Scientist: The target is an AdoMet activation domain-containing protein from an Oscillospiraceae bacterium.

Target sequence: MNTVFTKTYAEPEYNTKEILRYSASDISSDEIKDYARKCIDEARSDLIYKVCYMETDVAIRGNTVDFGLFKAESKNLSYTLRNSHRAIIFCATVGIKLDRLIAKYMKSDVAKAFMLQAIGTERCESLCDTFINDMKNQYKDKDIFFTPRFSPGYGDLKIDTQKDIFGILDLPRKIGVTLNDSLIISPSKSVTAIVGLSETDCGYSLNKCKNCNIKECTFRQ

Starting minibinder: SFDPRYLRQLAEFLAFLERSGATITMEGRTLRVRDPKGKVVVYHFPSDAEAEFVARELSRLLSQ

Folding the sequences together gives this model.
């Protein structure tokens, strides 16, 4: 039986450039930067940084990716995980209080609601990066390479795989993250993903995507 | 560049806004969100592909 772990992280560094990109704001405008900073300050105390994860075996048979506890049909995921015998399956969340703050402004200040939504997306992505770096540190002496994150609903991996991930991680009980009948995650700034532990470096770092000759890769930037 | 995780979260947020009384229109790469009080937020997608992704996702979410 695989063990499910939870971790809580200190606040990751903010990427203001990405926040402005997610809000489609002019990244060179000092006025917009100052507005974003004020919105960050308002949201900061409402954010938590929690991850729930497990490591499990993975076996590839054609386009079938077998995690033992469930299987997925995906050519893109099968290719990404082709050199991995282990994978990490995880969910990251920045909590429900941000959702409440966004809802507070939806009817009264839609510009603020939009900025808070962008902040939440960046916070969740930064949390995922923090988690993956923590895992890389734990494996730094083991000749293990991490694949890019692969999420249900991306490429040819069906969104229905969310149900399997929620089932194996027991996310409502572990970190307060739920999935409704429309496959929408709550809190809204939560992400599920699969990362392979690969025996080879196929250019999984962001800097190597441009030199990769894999024509079917869904992770190109 | 194309980031489906961000674009899906944006589409879900827009669906929630529309259910909350906002009016959402898309013309090409330009998204307009009008709240019930008449204030407008304008969002410009950097590409047709990103705009089309969000439009399709929003349509699916609202048709459920």
């Amino acid at each position: 039986m695989n063990t499910v772990f939870t971790k809580t992280y200190a606040e990751p560094e903010y990427n203001t450039k990405e926040i402005l990109r997610y809000s489609a704001s002019d990244i060179s405008s000092d006025e917009i930067k100052d507005y974003a900073r004020k919105c960050i300050d308002e949201a900061r105390s409402d954010l938590i940084y929690k991850v729930c994860y497990m490591e499990t075996d993975v076996a590839i048979r054609g386009n079938t990716v077998d995690f033992g506890l469930f299987k997925a049909e995906s050519k893109n995921l099968s290719y990404t995980l082709r050199n991995s015998h282990r994978a990490i399956i995880f969910c990251a969340t920045v909590g429900i209080k941000l959702d409440r703050l966004i809802a507070k402004y939806m009817k009264s200040d839609v510009a603020k609601a939009f900025m808070l939504q962008a902040i939440g997306t960046e916070r969740c992505e930064s949390l995922c990066d923090t988690f993956i770096n923590d895992m890389k540190n734990q494996y730094k002496d083991k000749d293990i390479f991490f694949t890019p994150r692969f999420s249900p609903g991306y490429g040819d991996l069906k969104i229905d795989t969310q149900k399997d991930i929620f089932g194996i991680l027991d996310l409502p009980r572990k970190i307060g993250v739920t999935l409704n009948d429309s496959l929408i995650i709550s809190p809204s700034k939560s992400v599920t993903a699969i990362v392979g532990l690969s025996e080879t470096d196929c250019g999984y770092s962001l800097n190597k995507c441009k030199n990769c000759n894999i024509k079917e890769c869904t992770f190109r930037q | 560049s194309f980031d489906p995780r961000y674009l899906r979260q944006l589409a879900e947020f827009l669906a929630f806004l529309e259910r909350s009384g906002a009016t959402i229109t898309m013309e090409g790469r330009t998204l307009r969100v009008r709240d019930p009080k008449g204030k407008v937020v304008v969002y410009h997608f950097p590409s047709d592909a990103e705009a089309e992704f969000v439009a399709r996702e929003l349509s699916r979410l609202l048709s459920q």

Colleague: The structures and binding effects here are computed estimates that only experiments could confirm.

Scientist: What happens with phenylalanine in place of Tyr6, in the binder's first helix?

Colleague: Predicted affinity rises sharply, and this mutant becomes the reference. The ring still rests against target Tyr22 and Thr121. Its hydrogen bond to the Tyr22 backbone disappears, while binder Asp3 gains one to that residue. The site may suit a nonpolar ring better than a hydroxyl that must shed water.

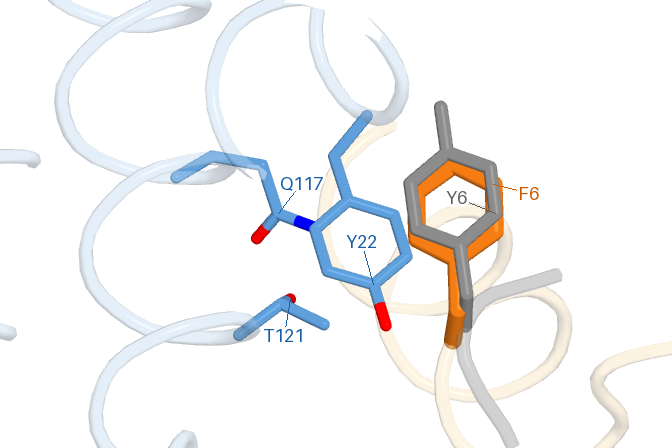
Phenylalanine in place of Tyr6 near target Tyr22, Gln117 and Thr121, with the old side chain gray, the new orange and target residues blue. Dashes in these pictures mark polar contacts in a single prediction; the text counts only contacts that most of the models share.

Scientist: In the same helix, how about methionine in place of Leu10 and Phe16, phenylalanine in place of Leu14, and glutamine in place of Leu17?

Colleague: That comes out far behind in the prediction. Binder residues 10 and 14 now lean on target Phe114, but binder Val41 loses it. Residues 16 and 17 keep their partners. A polar glutamine against hydrophobic target Met106 and Val110 could be costly, though no mutation is isolated.

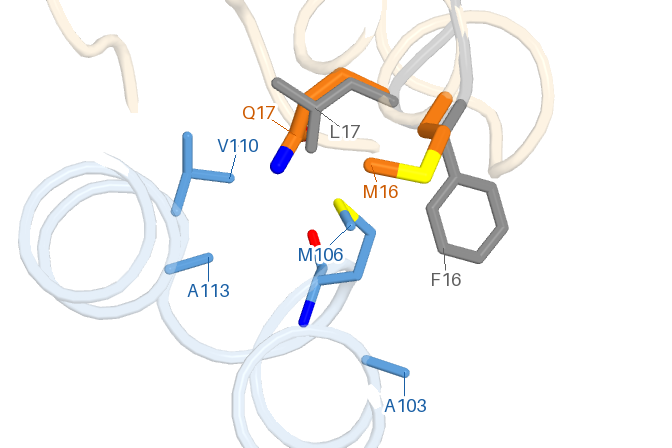
Glutamine in place of Leu17 and methionine in place of Phe16, near target Met106 and Val110.

Scientist: And arginine in place of Glu12?

Colleague: It is predicted to be strongly deleterious. Arginine keeps the contact with target Ile184 and reaches Ser188 and the Ile185 backbone. However, binder Asp3 and Gln9 lose hydrogen bonds, and binder Arg8 leaves target Ile159. The longer, oppositely charged side chain may unsettle the helix's placement.

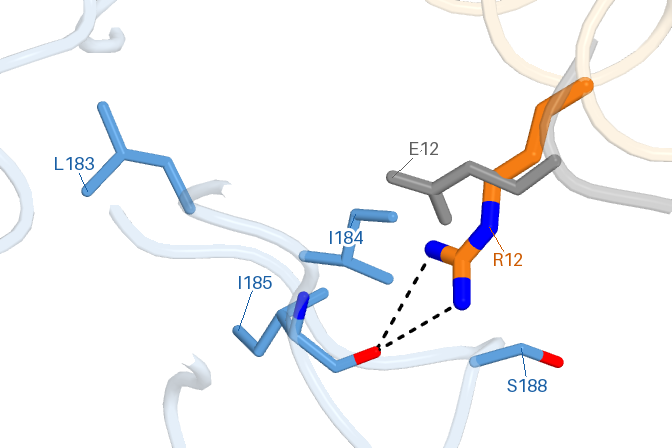
Arginine in place of Glu12, beside target Ile184, Ile185 and Ser188.

Scientist: What about leucine in place of Phe13, serine in place of Val33, alanine in place of Lys37 and valine in place of Gln64?

Colleague: Predicted affinity falls steeply, and no reliable binding arrangement emerges. Binder Phe13 normally nestles among target Ile102, Met106, Ala113, Phe114 and Gln117, whereas the other mutated residues are peripheral. Losing that ring is a plausible cause, but unproven.

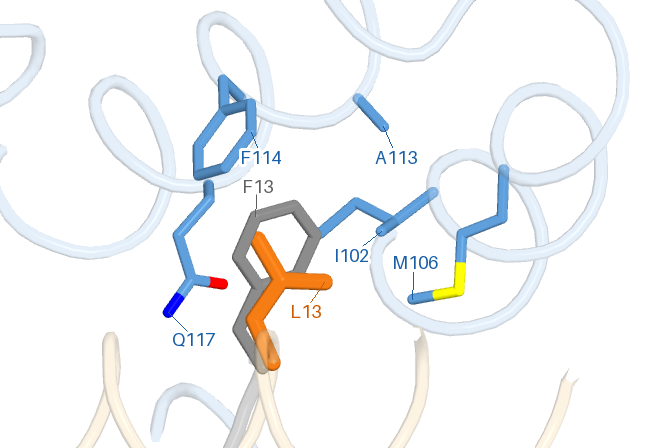
Leucine in place of Phe13, amid target Ile102, Met106, Ala113, Phe114 and Gln117.

Scientist: Suppose we put leucine in place of Arg5, proline in place of Phe6 and Arg60, and serine in place of Asp35?

Colleague: Together they are predicted to be neutral, so the reference stays. Binder residue 5 gives up a salt bridge with target Glu125 but escapes the like charge of target Arg149, effects that may offset. Binder Pro6 still meets target Tyr22 and Thr121, and binder Ser35 still meets Val110. Binder residue 60 loses its hydrogen bond to target Ser182.

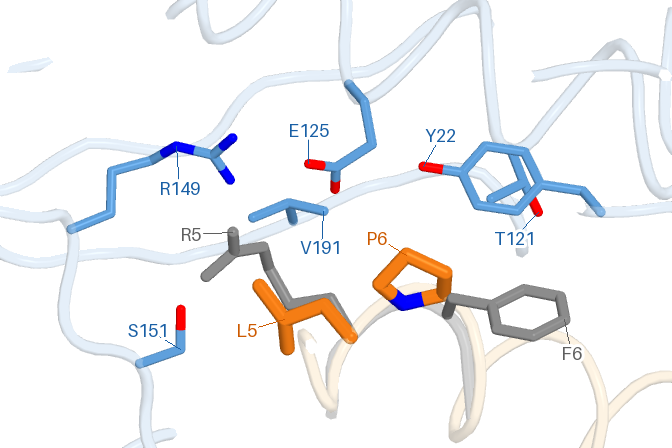
Leucine in place of Arg5 and proline in place of Phe6, near target Tyr22, Glu125 and Arg149.

Scientist: What does alanine in place of Ser20 do?

Colleague: Predicted binding is essentially unchanged, and we keep serine. Alanine settles against target Lys107 and the binder's nearby loop gains contacts, while binder Phe13 slips off target Met106. Either small residue seems acceptable here.

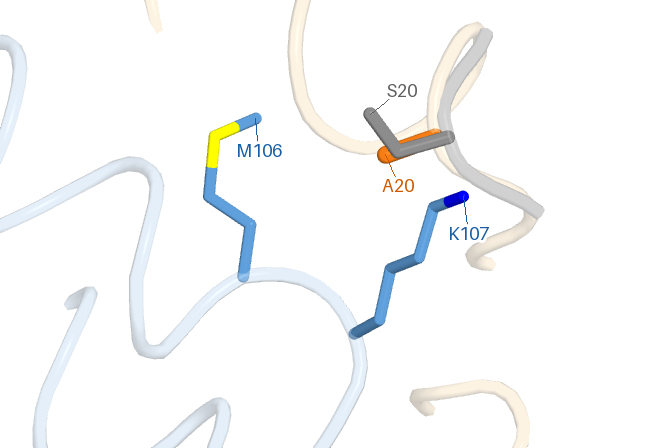
Alanine in place of Ser20, beside target Met106 and Lys107.

Scientist: On the binder's third strand, how does leucine in place of Tyr43 fare?

Colleague: It is predicted to diminish binding. Tyrosine spans target Ser23, Ala24 and Phe114, while leucine touches only Ala24. An aromatic ring's reach seems necessary to cover that patch.

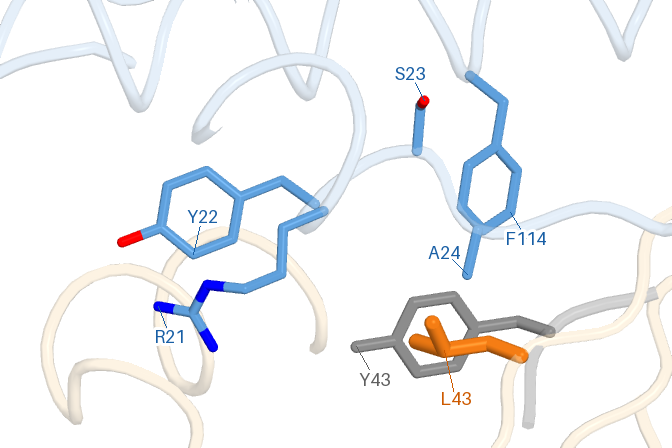
Leucine in place of Tyr43, near target Ser23, Ala24 and Phe114.

Scientist: And serine in place of Phe13?

Colleague: The mutant comes out behind in the prediction, and the binder shifts position. Serine hydrogen-bonds to target Gln117 and Lys189 but abandons Ile102, Met106, Ala113 and Phe114. Polar contacts apparently cannot repay the loss of buried hydrophobic surface.

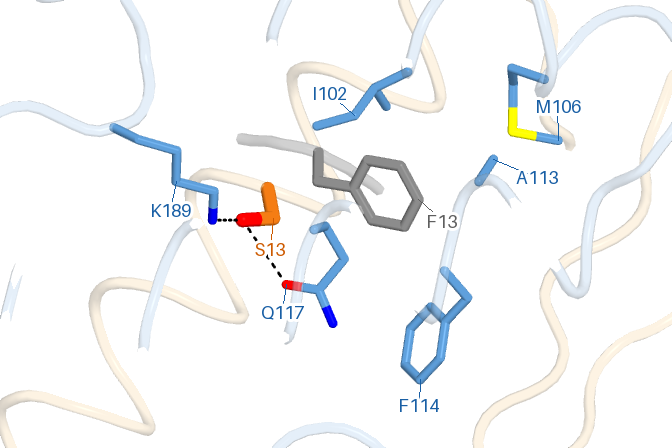
Serine in place of Phe13, with target Met106, Phe114, Gln117 and Lys189.

Scientist: What about leucine in place of Pro4, where the first helix begins?

Colleague: Predicted affinity falls. Both residues lie against target Tyr154, and the only loss is between binder Phe13 and target Met106, so the contacts explain little. Proline's rigidity may help set the helix's start.

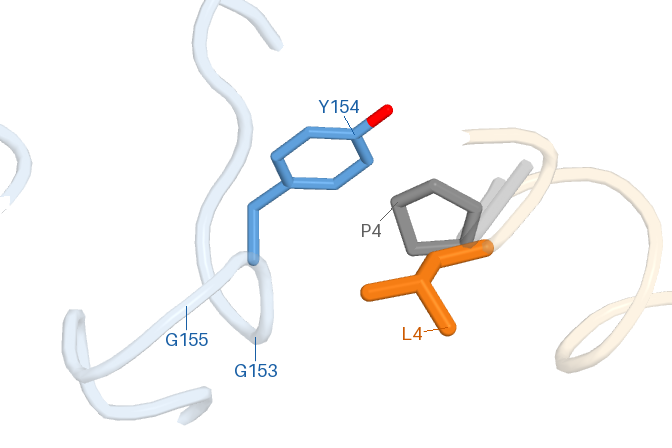
Leucine in place of Pro4, beside target Tyr154.

Scientist: How about asparagine in place of Leu17, isoleucine in place of Val41 and phenylalanine in place of Tyr43?

Colleague: The prediction puts that far behind. Binder Ile41 retains target Val110, Ala111 and Phe114, but binder Phe43 loses target Ser23, and binder Asn17 loses Val110. I suspect the short, polar asparagine, though the effects cannot be separated.

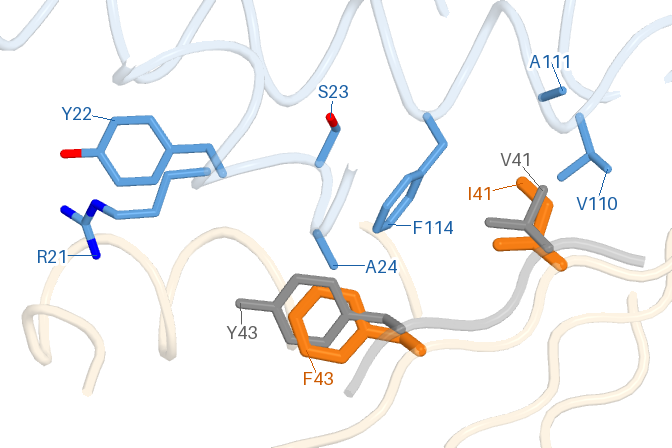
Phenylalanine in place of Tyr43 and isoleucine in place of Val41, near target Ala24, Val110 and Phe114.

Scientist: And leucine in place of both Phe6 and Gln9, with lysine in place of Arg8?

Colleague: This is predicted to diminish binding greatly, leaving no dependable model of the complex. In the reference, binder Gln9 hydrogen-bonds to target Thr121 and the Ser190 backbone, which leucine's side chain cannot do. Altered packing at binder positions 6 and 8 could also contribute.

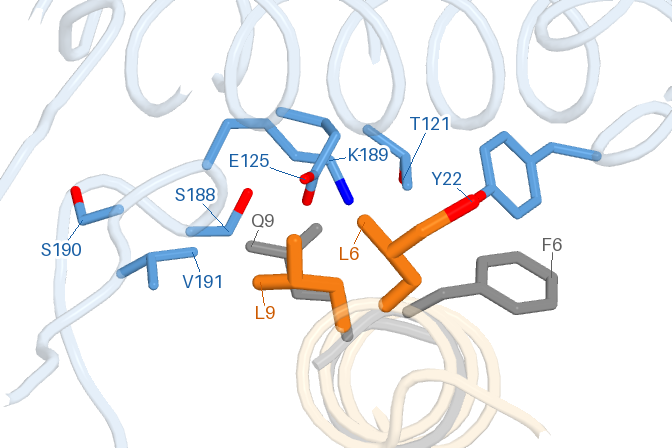
Leucine in place of Gln9 and Phe6, near target Tyr22, Thr121 and Ser190.

Scientist: What does tryptophan in place of Leu17 give?

Colleague: A large fall in predicted affinity. Tryptophan keeps target Met106 and Val110, adds Ala113 and Phe114, and hydrogen-bonds to the Met106 backbone, yet binder Val41 loses target Ala111. The bulky ring may crowd this patch, so more contact need not mean a better fit.

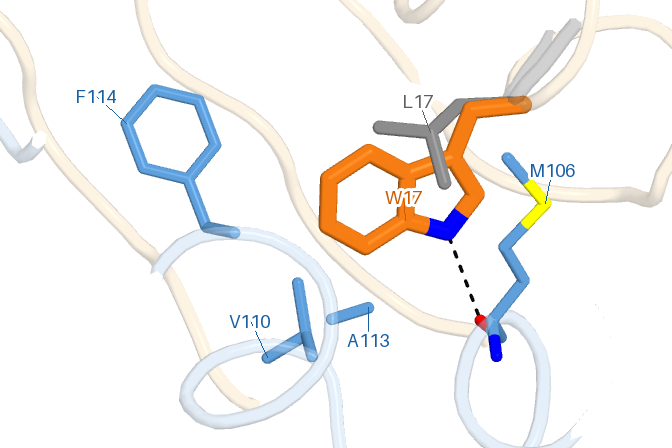
Tryptophan in place of Leu17, among target Met106, Val110, Ala113 and Phe114.

Scientist: What about serine in place of Asp3, tryptophan in place of Arg5 and glutamine in place of Phe16?

Colleague: These are predicted to boost binding, and the mutant becomes the reference. Binder Trp5 spreads across target Thr121, Cys124, Glu125, Tyr154 and Lys189 through Val191, hydrogen-bonding to the Ser190 backbone. Binder Gln16 keeps target Met106, and binder Phe2 gains target Arg21 and Tyr22. Salt bridges to target Arg21 and Glu125 disappear, as do hydrogen bonds from binder Gln9. Broad packing without repulsion from target Arg149 may outweigh those losses, but tryptophan is not tested alone.

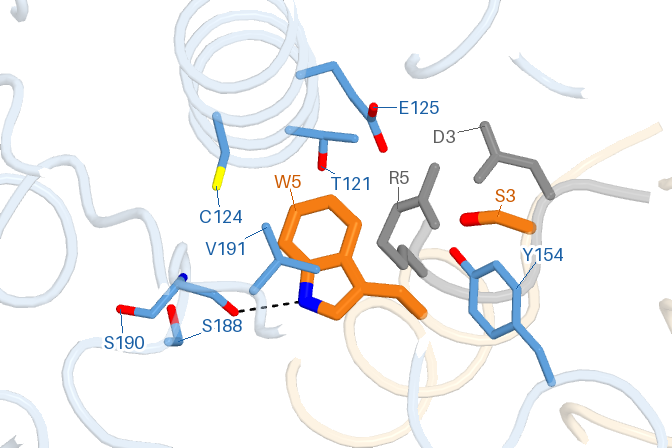
Tryptophan in place of Arg5 and serine in place of Asp3, near target Cys124, Glu125, Tyr154 and Ser190.

Scientist: Now glutamine in place of Phe6, arginine in place of Ser20, tyrosine in place of Asp35 and leucine in place of Pro36?

Colleague: The combination is predicted to be deleterious. Binder Gln6 hydrogen-bonds to target Tyr22 and Glu125, and the larger residues 20 and 35 add contacts around target Met106 and Lys107. Meanwhile, binder Leu17 loses target Phe114 and binder Val41 loses Ala111. Bulk at the edge may loosen the central packing, or polarity at position 6 may hurt.

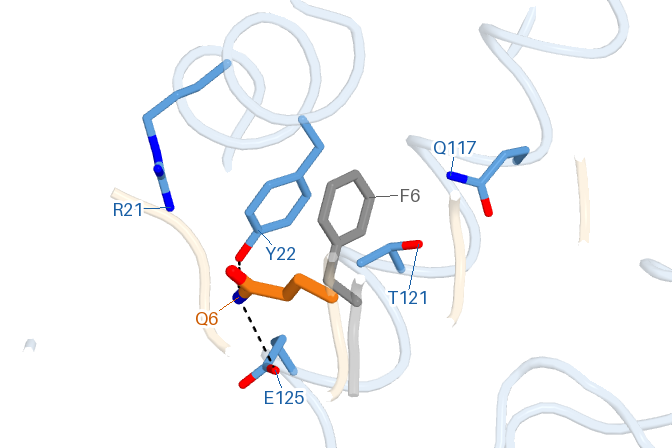
Glutamine in place of Phe6, near target Tyr22, Thr121 and Glu125.

Scientist: How about serine in place of Phe13, lysine in place of Leu17, methionine in place of Tyr43 and alanine in place of Gln64?

Colleague: It comes out far behind in the prediction, with no trustworthy placement on the target. Binder Phe13, Leu17 and Tyr43 all touch target Phe114 in the reference, while Gln64 only grazes the surface. Removing rings and introducing charge probably dismantles that hydrophobic cluster.

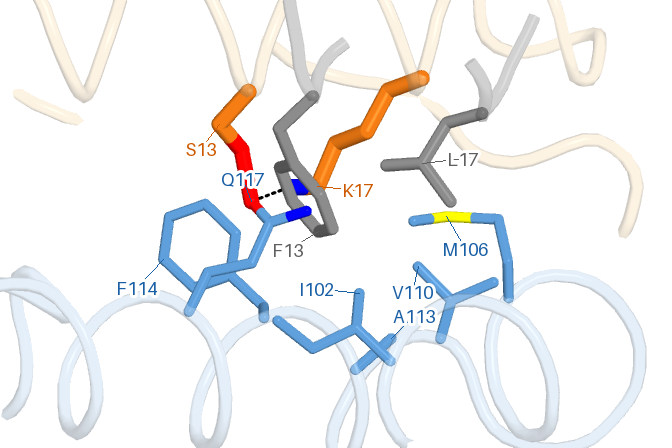
Serine in place of Phe13 and lysine in place of Leu17, near target Met106, Val110 and Phe114.

Scientist: And glycine in place of Ser1, alanine in place of Lys37, phenylalanine in place of Tyr43 and proline in place of His44?

Colleague: Predicted affinity rises, making this the new reference. Binder Phe43 loses the hydrogen bond to target Tyr22 but keeps Ser23, Ala24 and Phe114. Binder residues 1 and 44 change little in their contacts. Binder Ala37, Asp35 and Lys39 gain hydrogen bonds to the backbone of target Lys107, Asp109 and Ser108, respectively. Closer pairing of these loops may explain the gain, though no single mutation can be credited.

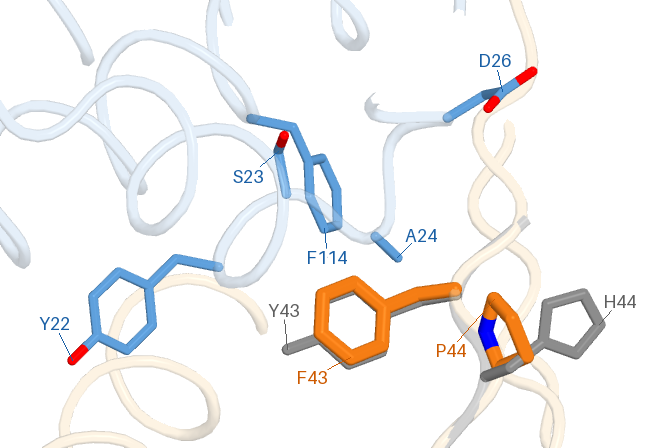
Phenylalanine in place of Tyr43 and proline in place of His44, near target Ser23, Ala24 and Phe114.

Scientist: What about tryptophan in place of Phe6?

Colleague: That is predicted to diminish binding. It keeps target Tyr22 and Thr121 and adds Gln117, while binder Leu10 gains target Phe114. The contacts do not explain the decline, though the ring may be too large.

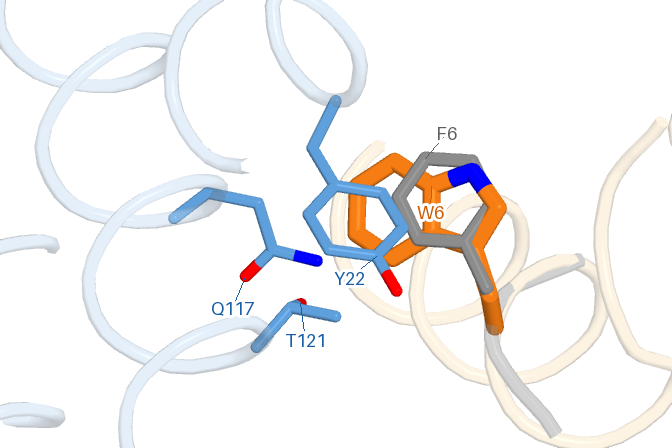
Tryptophan in place of Phe6, near target Tyr22, Gln117 and Thr121.

Scientist: Which design is best overall?

Colleague: The reference carrying Gly1, Ser3, Trp5, Phe6, Gln16, Ala37, Phe43 and Pro44. It comes out far ahead of the start in the prediction, with a confidently modelled interface.

Final sequence: GFSPWFLRQLAEFLAQLERSGATITMEGRTLRVRDPAGKVVVFPFPSDAEAEFVARELSRLLSQ

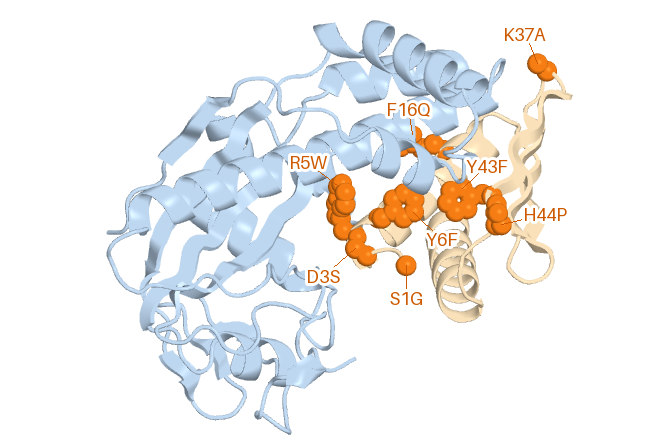
The final complex, with the target pale blue, the binder pale orange and side chains differing from the start as orange spheres.

Scientist: So what does this target want from a binder?

Colleague: The predictions favor well-fitted hydrophobic coverage around target Met106, Val110 and Phe114, supplied by binder Phe13, Leu17, Val41 and an aromatic residue at 43. Near the helix's start, they favor binder Phe6 against target Tyr22 and Thr121, and Pro4 against Tyr154. Support for binder Trp5 beside target Cys124 and Val191, and for backbone hydrogen bonds along target Lys107 through Asp109, comes from combined mutations and is less certain.

They disfavor shrinking binder residue 13, leucine at 4 or 43, arginine at 12, tyrosine or tryptophan at 6, and tryptophan or probably any polar residue at 17. Extra contacts or hydrogen bonds alone are a poor guide to predicted affinity here.